# Side-chain swaps in a minibinder against a Clostridium protein

The surface this binder covers is a patch of strands and loops, rich in tyrosine and proline, with exposed backbone groups available for hydrogen bonds. It belongs to a copper amine oxidase-like N-terminal domain-containing protein from an unclassified Clostridium, and the sequence here may be just one domain of it.

The target: MSSLSYSQITGTISEITSYEKNCCHQLISINTAYGPASIVLSPNTYVAENETLCPGMTITAFYDTNQPVPLIYPPRYQAVAIAVLKDDETVALHYFNNNLVASDDSLVLNLSESTVIKTANGQYYNCKPGGNILLVYYHTTTRSIPPQTTPHKIIVFCQY

The starting design, a helical minibinder of 93 residues: GIRDLIERTIDLIKELFGPDNERVRRRAEQIREFVRELPDEKKAATVFLHALGEILSYPSVRALIRRIMERGPPEGENGEALRVIIEAFEAQQ

Here is the predicted structure of the unmutated complex.
């Protein structure tokens, strides 16, 4: 297995159109802190919680960093996963080890009794979530290095 | 101006993250060349900041940035360029 390497871009959707005249592919225009960007959604893109994307939503799109981003304007990202952010949520997508440390050491999870953990297809997950790729929903982190958080929601991408 | 800051920031990226890292050096130069060809300064800044985010996502670069940030707020001649890098890194978190 090659190294799992994702990065993310967050913005508010301004427009959704067909991509390359293909109704199964969408071009999602977003406004980000750094200016406009576009997200390509394909049939292989995981859209968290079966959300239907609409203008006005704030989303985070995750993309594979093992391939260079094309140098074009506006910048364009091929989405592996998209999450809709509600109530000033932040989301992260990483492999987390059995101690709940992200593989790039960017985040440490401290679970609480209130943390809701589900599989990607929406079923409750009753085991320890470490050892998997996790989509993690949280509000704040500590100022430590690495930062720590107590997430309110986790989506587990189970490996076979 | 903005273009001078972009040039200085690219130079700093190569200084901080380029030693023993051909990927960073090559990508930083590709970014410089593309941004120079964009006549609109706002578009140039937009492309630059997004592309900087790519370099800042490299695991070796992330480790180095975290150590740099432990040293305190940026100051001095390269302080403005370093602030651009740190702010771009923080926006990804």
């Amino acid at each position: 297995m090659s190294s799992l390497s994702y990065s993310q871009i967050t913005g508010t959707i301004s427009e959704i159109t067909s991509y390359e005249k293909n109704c199964c592919h969408q071009l999602i225009s977003i406004n980000t802190a750094y200016g406009p960007a576009s997200i390509v959604l394909s049939p292989n893109t995981y859209v968290a919680e079966n959300e239907t994307l609409c203008p006005g939503m704030t989303i985070t799109a995750f993309y594979d960093t093992n391939q260079p981003v094309p140098l074009i304007y506006p910048p364009r990202y091929q989405a592996v996963a998209i999450a809709v952010l509600k109530d000033d949520e932040t989301v992260a997508l990483h492999y987390f080890n059995n101690n709940l440390v992200a593989s790039d050491d960017s985040l440490v999870l401290n679970l609480s009794e209130s943390t809701v953990i589900k599989t990607a297809n929406g079923q409750y997950y009753n085991c320890k979530p470490g050892g998997n790729i996790l989509l993690v929903y949280y509000h704040t982190t500590t100022r430590s290095i690495p930062p720590q958080t107590t997430p309110h929601k986790i989506i587990v991408f189970c490996q076979y | 101006g903005i273009r001078d800051l972009i040039e200085r920031t690219i130079d700093l990226i190569k200084e901080l993250f380029g030693p023993d890292n051909e990927r960073v050096r090559r990508r930083a130069e590709q970014i410089r060349e593309f941004v120079r060809e964009l006549p609109d300064e706002k578009k140039a800044a937009t492309v630059f900041l997004h592309a900087l985010g790519e370099i800042l996502s490299y695991p070796s670069v992330r480790a180095l940035i975290r150590r740099i940030m432990e040293r305190g707020p940026p100051e001095g001649e390269n302080g403005e360029a370093l602030r651009v890098i740190i702010e771009a890194f923080e926006a990804q978190q």

Every structure and binding effect below is computed, not measured. Each variant is built on the current lead, meaning the best design so far, and compared with it.

## V47->A, H50->Y and E54->K

The model suggests that these helix 3 swaps leave affinity far lower than before. In the starting design, V47 rests on target Y73, while E54 only grazes the target. H50 nestles among target I9, T32, Y34, P75 and Y77, hydrogen-bonding to the last.

The variant has no reliable bound structure. Tyrosine may be too large for the histidine's niche and alanine too small to cover target Y73, but the effects cannot be separated.

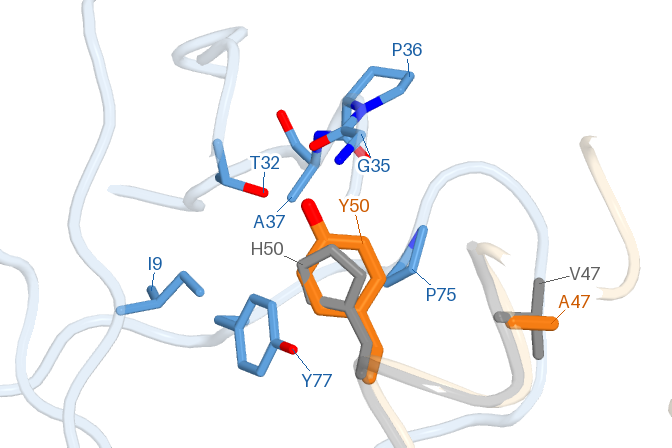
H50->Y and V47->A, laid onto the earlier design's pose near target I9, T32, P75 and Y77, with old side chains gray, new ones orange and target residues blue. Only one of the repeated predictions is pictured each time, with dashes for its possible hydrogen bonds; only those that persist from model to model count as bonds in the text.

## R27->N and Q92->H

The predicted binding verdict for this pair: worsened. On helix 2, R27 lies against target L71 and hydrogen-bonds to the backbone of target V69, whereas the shorter asparagine makes no lasting contact. On helix 5, H92 settles on target Y34, where glutamine only brushed target S7 and Q8. Binder H50 also loses its packing against target I9, so the cost could be partly indirect.

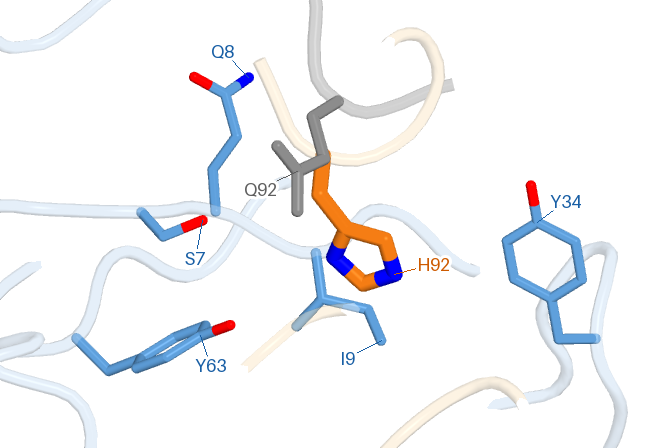
Q92->H beside target S7, Q8 and Y34.

## K43->R, T46->N and A91->V

This variant probably binds worse, according to the prediction. R43 keeps the contact with target Y73, and V91 the one with target Y34. The visible change is at binder position 46 on helix 3, where asparagine moves the hydrogen bond from the backbone of target Y34 to that of target P36 and gives up target P75. Branched threonine may fit this spot better, though the swap is not tested alone.

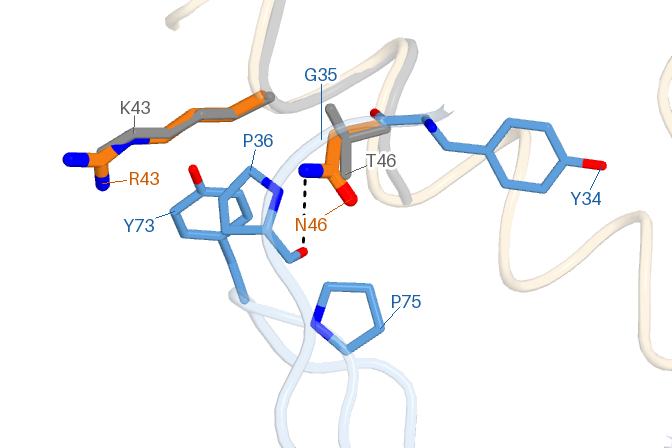
T46->N and K43->R with target Y34, G35, P36, Y73 and P75.

## V47->H and R62->N

Modelled affinity ends up far lower with these swaps, and no trustworthy pose emerges. Histidine puts a larger, polar ring where valine meets target Y73. On helix 4, neutral asparagine cannot replace the salt bridge between R62 and target D104. Either change could contribute, and the starting design remains the current lead.

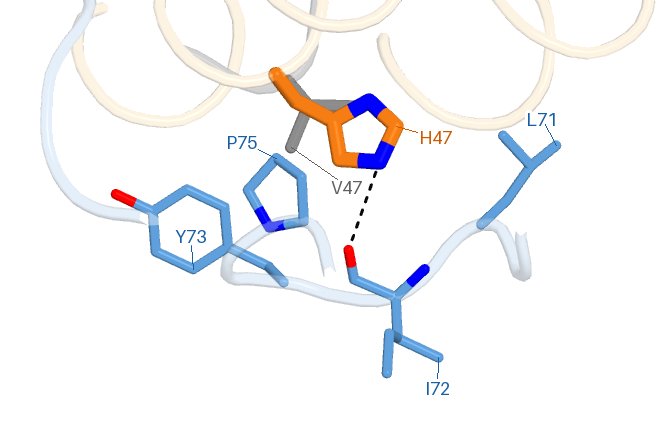
V47->H near target L71, I72, Y73 and P75.

## G53->H and A88->V

The computed verdict on binding: improved. G53 on helix 3 has no side chain and no stable contact. Histidine there packs against target I9 and Y34, and hydrogen-bonds to target Y34, Y63 and the backbone of Q8. On helix 5, A88 hardly reaches target Y34, while V88 packs against it and hydrogen-bonds to it through the binder's backbone.

Tyrosine offers both a flat ring and a hydroxyl, which plausibly suits a partner like histidine that can pack and hydrogen-bond at once. Both swaps carry forward into the current lead.

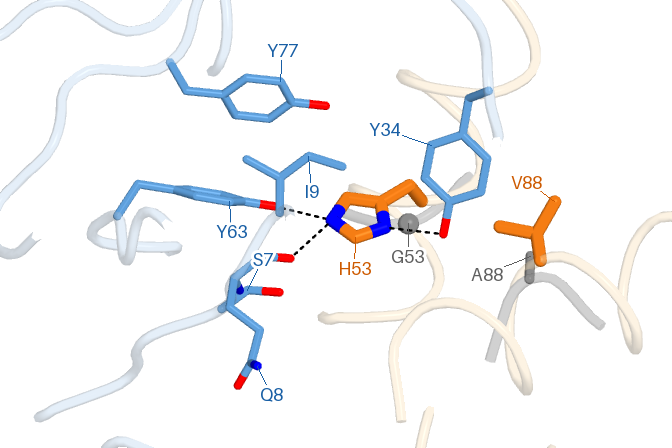
G53->H and A88->V with target Q8, I9, Y34 and Y63.

## T9->V and I65->L

This variant is expected to bind about as well as the current lead. Binder positions 9, on helix 1, and 65, on helix 4, make no persistent target contact before or after these modest changes. Neither swap is kept.

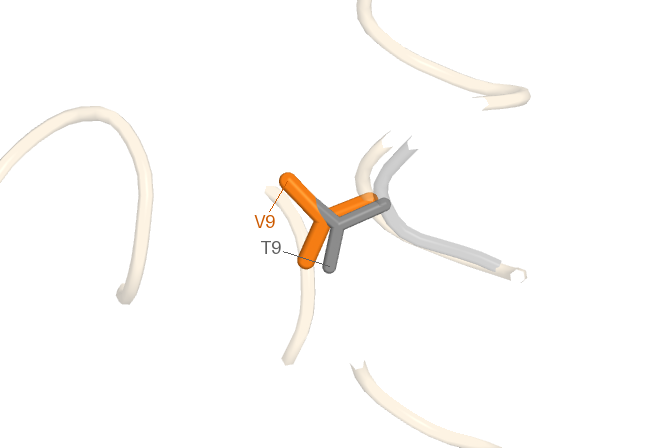
T9->V, with no target residue near enough to draw.

## H53->A, R62->A and V88->A

The model suggests that these alanines lower affinity. A53 still touches target Y34 but loses the histidine's hydrogen bonds and its packing on target I9. A88 keeps its backbone hydrogen bond to target Y34 without the packing, and A62 gives up a faint contact with target D104. Thinner coverage around target Y34 is a likely cause.

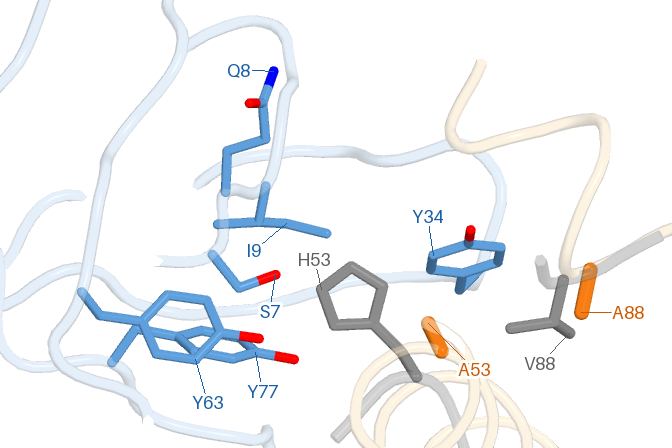
H53->A and V88->A near target Q8, I9, Y34 and Y63.

## F34->V, H50->G and R62->E

The predicted verdict here: greatly worsened. In the current lead, binder F34 on helix 2 covers target L71 and I72. H50 fills its niche, hydrogen-bonding to target T32, Y77 and the backbone of G35 and P36.

The variant cannot be placed with confidence. Glycine would presumably empty the niche, valine would offer less hydrophobic surface, and glutamate would bring a like charge near target D104.

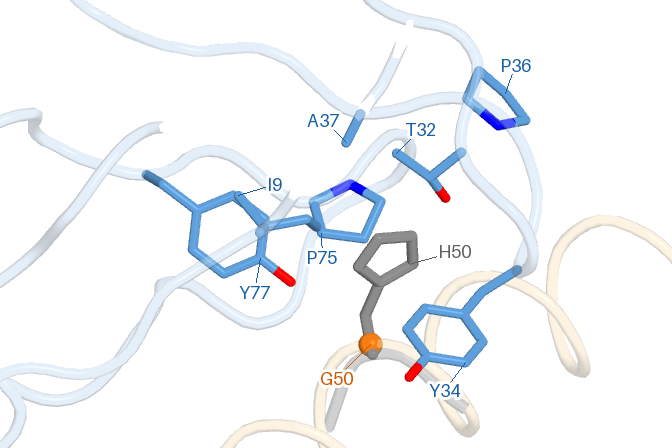
H50->G among target I9, T32, Y34, P75 and Y77.

## R27->E and E54->K

With both charges reversed, predicted binding is probably about equal. E27 lets go of target V69 and L71. K54 keeps the glutamate's packing on target V69 and adds target Y63, while binder T46 gains a hydrogen bond to the backbone of target Y34. Gains may offset losses, or R27 may simply contribute little. The current lead stays.

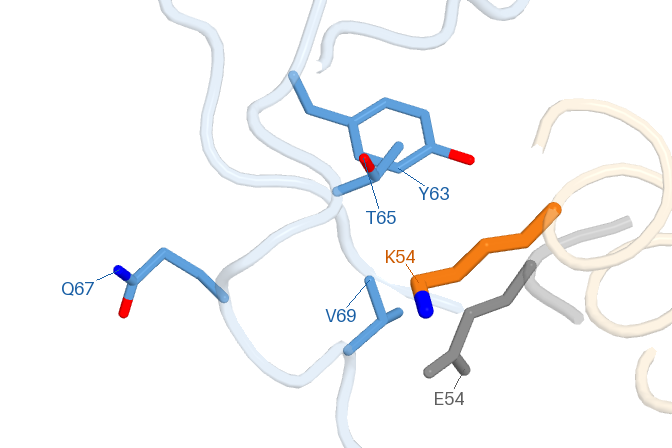
E54->K alongside target Y63, T65, Q67 and V69.

## N78->R and Q92->N

The model leaves affinity about where it was after these swaps. Binder position 78 sits in a loop and holds no target contact with either side chain. At binder position 92, both amides merely skim the target around Q8 and Y34, so there seems little to gain or lose. Neither swap is adopted.

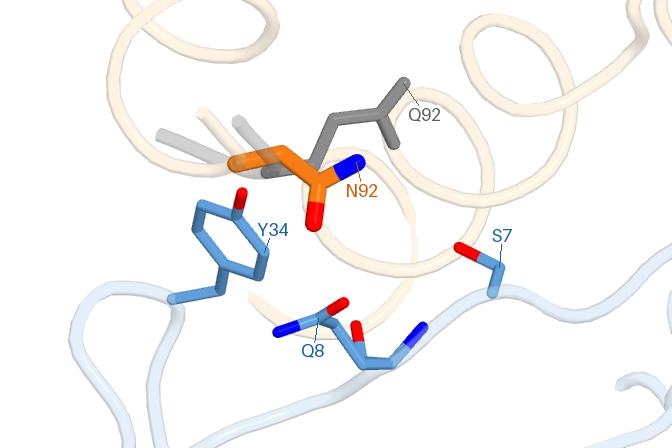
Q92->N near target S7, Q8 and Y34.

## F34->Q, K43->S and V47->K

The modelled verdict for this trio: much worsened, with no dependable pose. The original side chains together cover the target's L71, I72 and Y73, with lysine probably contributing through its long carbon stem. A polar glutamine, a short serine and a charge in place of valine would all be poor partners for this greasy loop, though their shares of the loss are unknown.

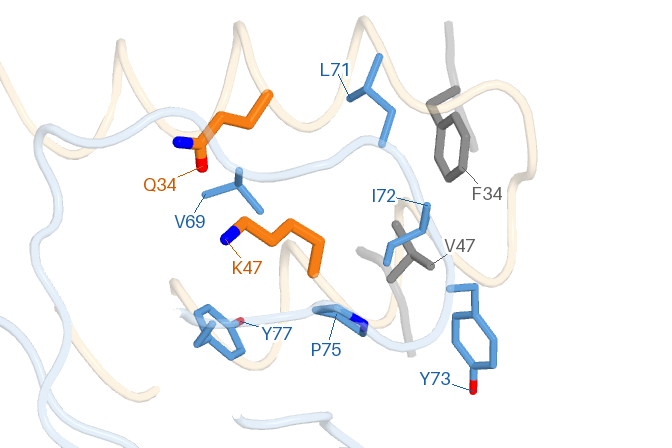
V47->K and F34->Q with target L71, I72, Y73 and P75.

## K43->W and T46->H

This variant is predicted to bind far worse. K43 and T46 both lie against target Y73, and T46 also meets target G35. Bulky rings may not fit where helix 3 runs so close to the target, but without a credible bound structure, crowding remains an inference.

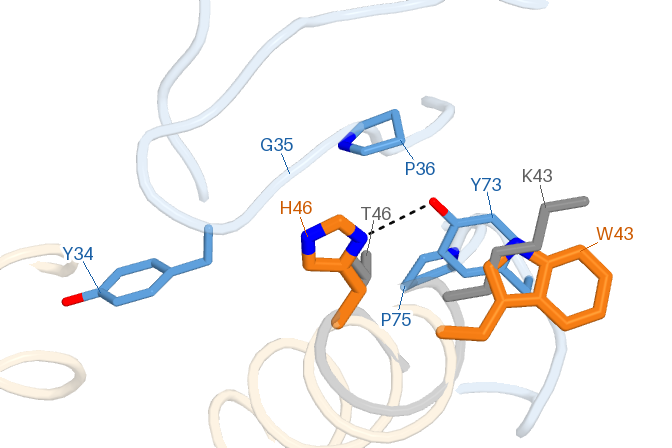
T46->H and K43->W near target G35, P36 and Y73.

## I31->K and V88->P

The model suggests that affinity stays roughly level. On helix 2, K31 packs against target L71 as isoleucine does, presumably using its carbon stem. P88 loses target Y34, binder H50 loses target T32, and binder R27 stops packing on target L71. Meanwhile, binder R62 gains a hydrogen bond to the backbone of target Y6, and binder R66 meets target D105. These shifts may balance out, and the swaps are not kept.

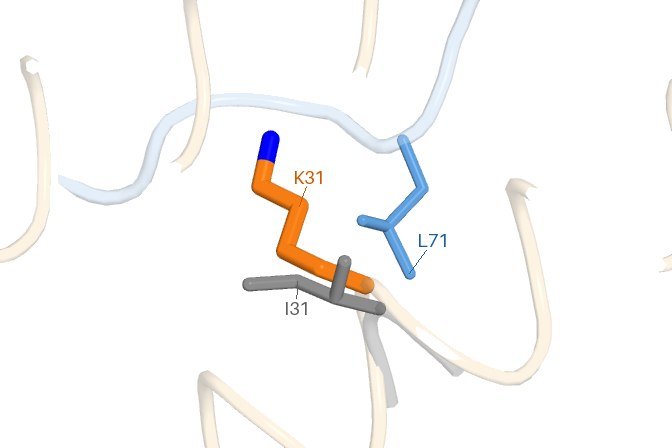
I31->K next to target L71.

## Y58->W, R62->K and A91->R

The predicted binding verdict: improved. K62 forms a salt bridge with target D104, which arginine only grazes in the current lead. R91 keeps the alanine's contact with target Y34 and extends to target A33. In a binder loop, W58 lightly touches target T65, where tyrosine had no settled contact. Binder E54 also gains a hydrogen bond to the backbone of target V69.

Better charge pairing and wider packing could both help. All three swaps join the current lead.

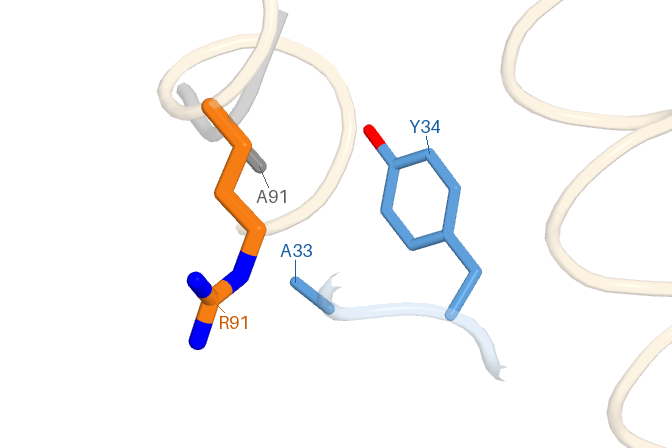
A91->R with target A33 and Y34.

## K42->E and E70->A

This variant probably binds about equally, by the model's estimate. Neither binder position, 42 on helix 3 or 70 on helix 4, steadily engages the target before or after. Binder H53 loses its hydrogen bond to target Y63 at no evident cost. The current lead is unchanged.

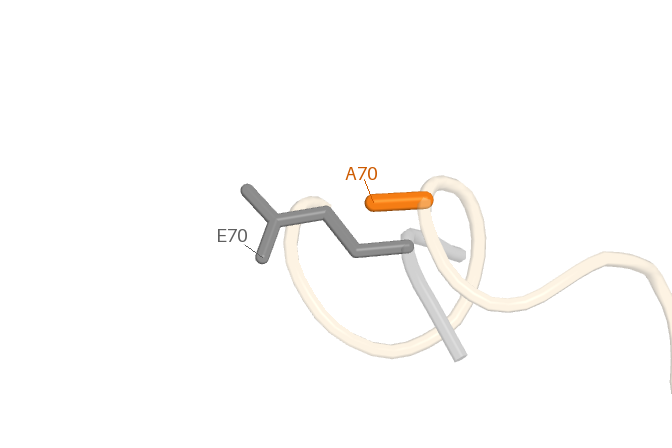
E70->A, with no target residue close enough to show.

## The resulting design

The best design overall: GIRDLIERTIDLIKELFGPDNERVRRRAEQIREFVRELPDEKKAATVFLHALHEILSWPSVKALIRRIMERGPPEGENGEALRVIIEVFERQQ

It carries G53->H, Y58->W, R62->K, A88->V and A91->R. Its predicted binding is far better than that of the starting design, and its interface is modelled with confidence.

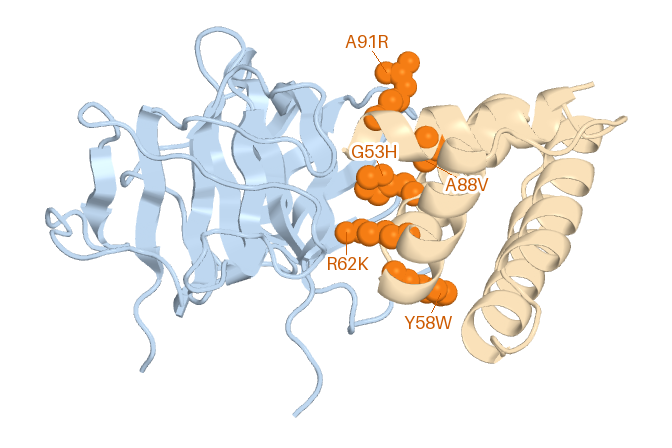
The final complex, with the target pale blue, the binder pale orange and side chains that differ from the start as orange spheres.

## What this target wants

The predictions favor an interface built around the binder's helix 3. Histidines at positions 50 and 53 combine packing on target I9 and Y34 with hydrogen bonds to nearby hydroxyls and backbone. Compact T46 and V47, flexible K43 and helix 2's hydrophobic F34 cover the target loop from L71 to Y73.

Around that core, the favored design has lysine at binder position 62 facing target D104, with V88 and a long R91 against target Y34. Binder positions 27, 31, 54 and 88 look more forgiving, at least in the combinations tried.

Because the swaps come in groups, advice on any single position is tentative. Still, the predictions argue against replacing the binder's H50, trimming H53, putting rings at 43 and 46 together, making F34 smaller or polar, and trading V47 for a tiny, polar or charged side chain.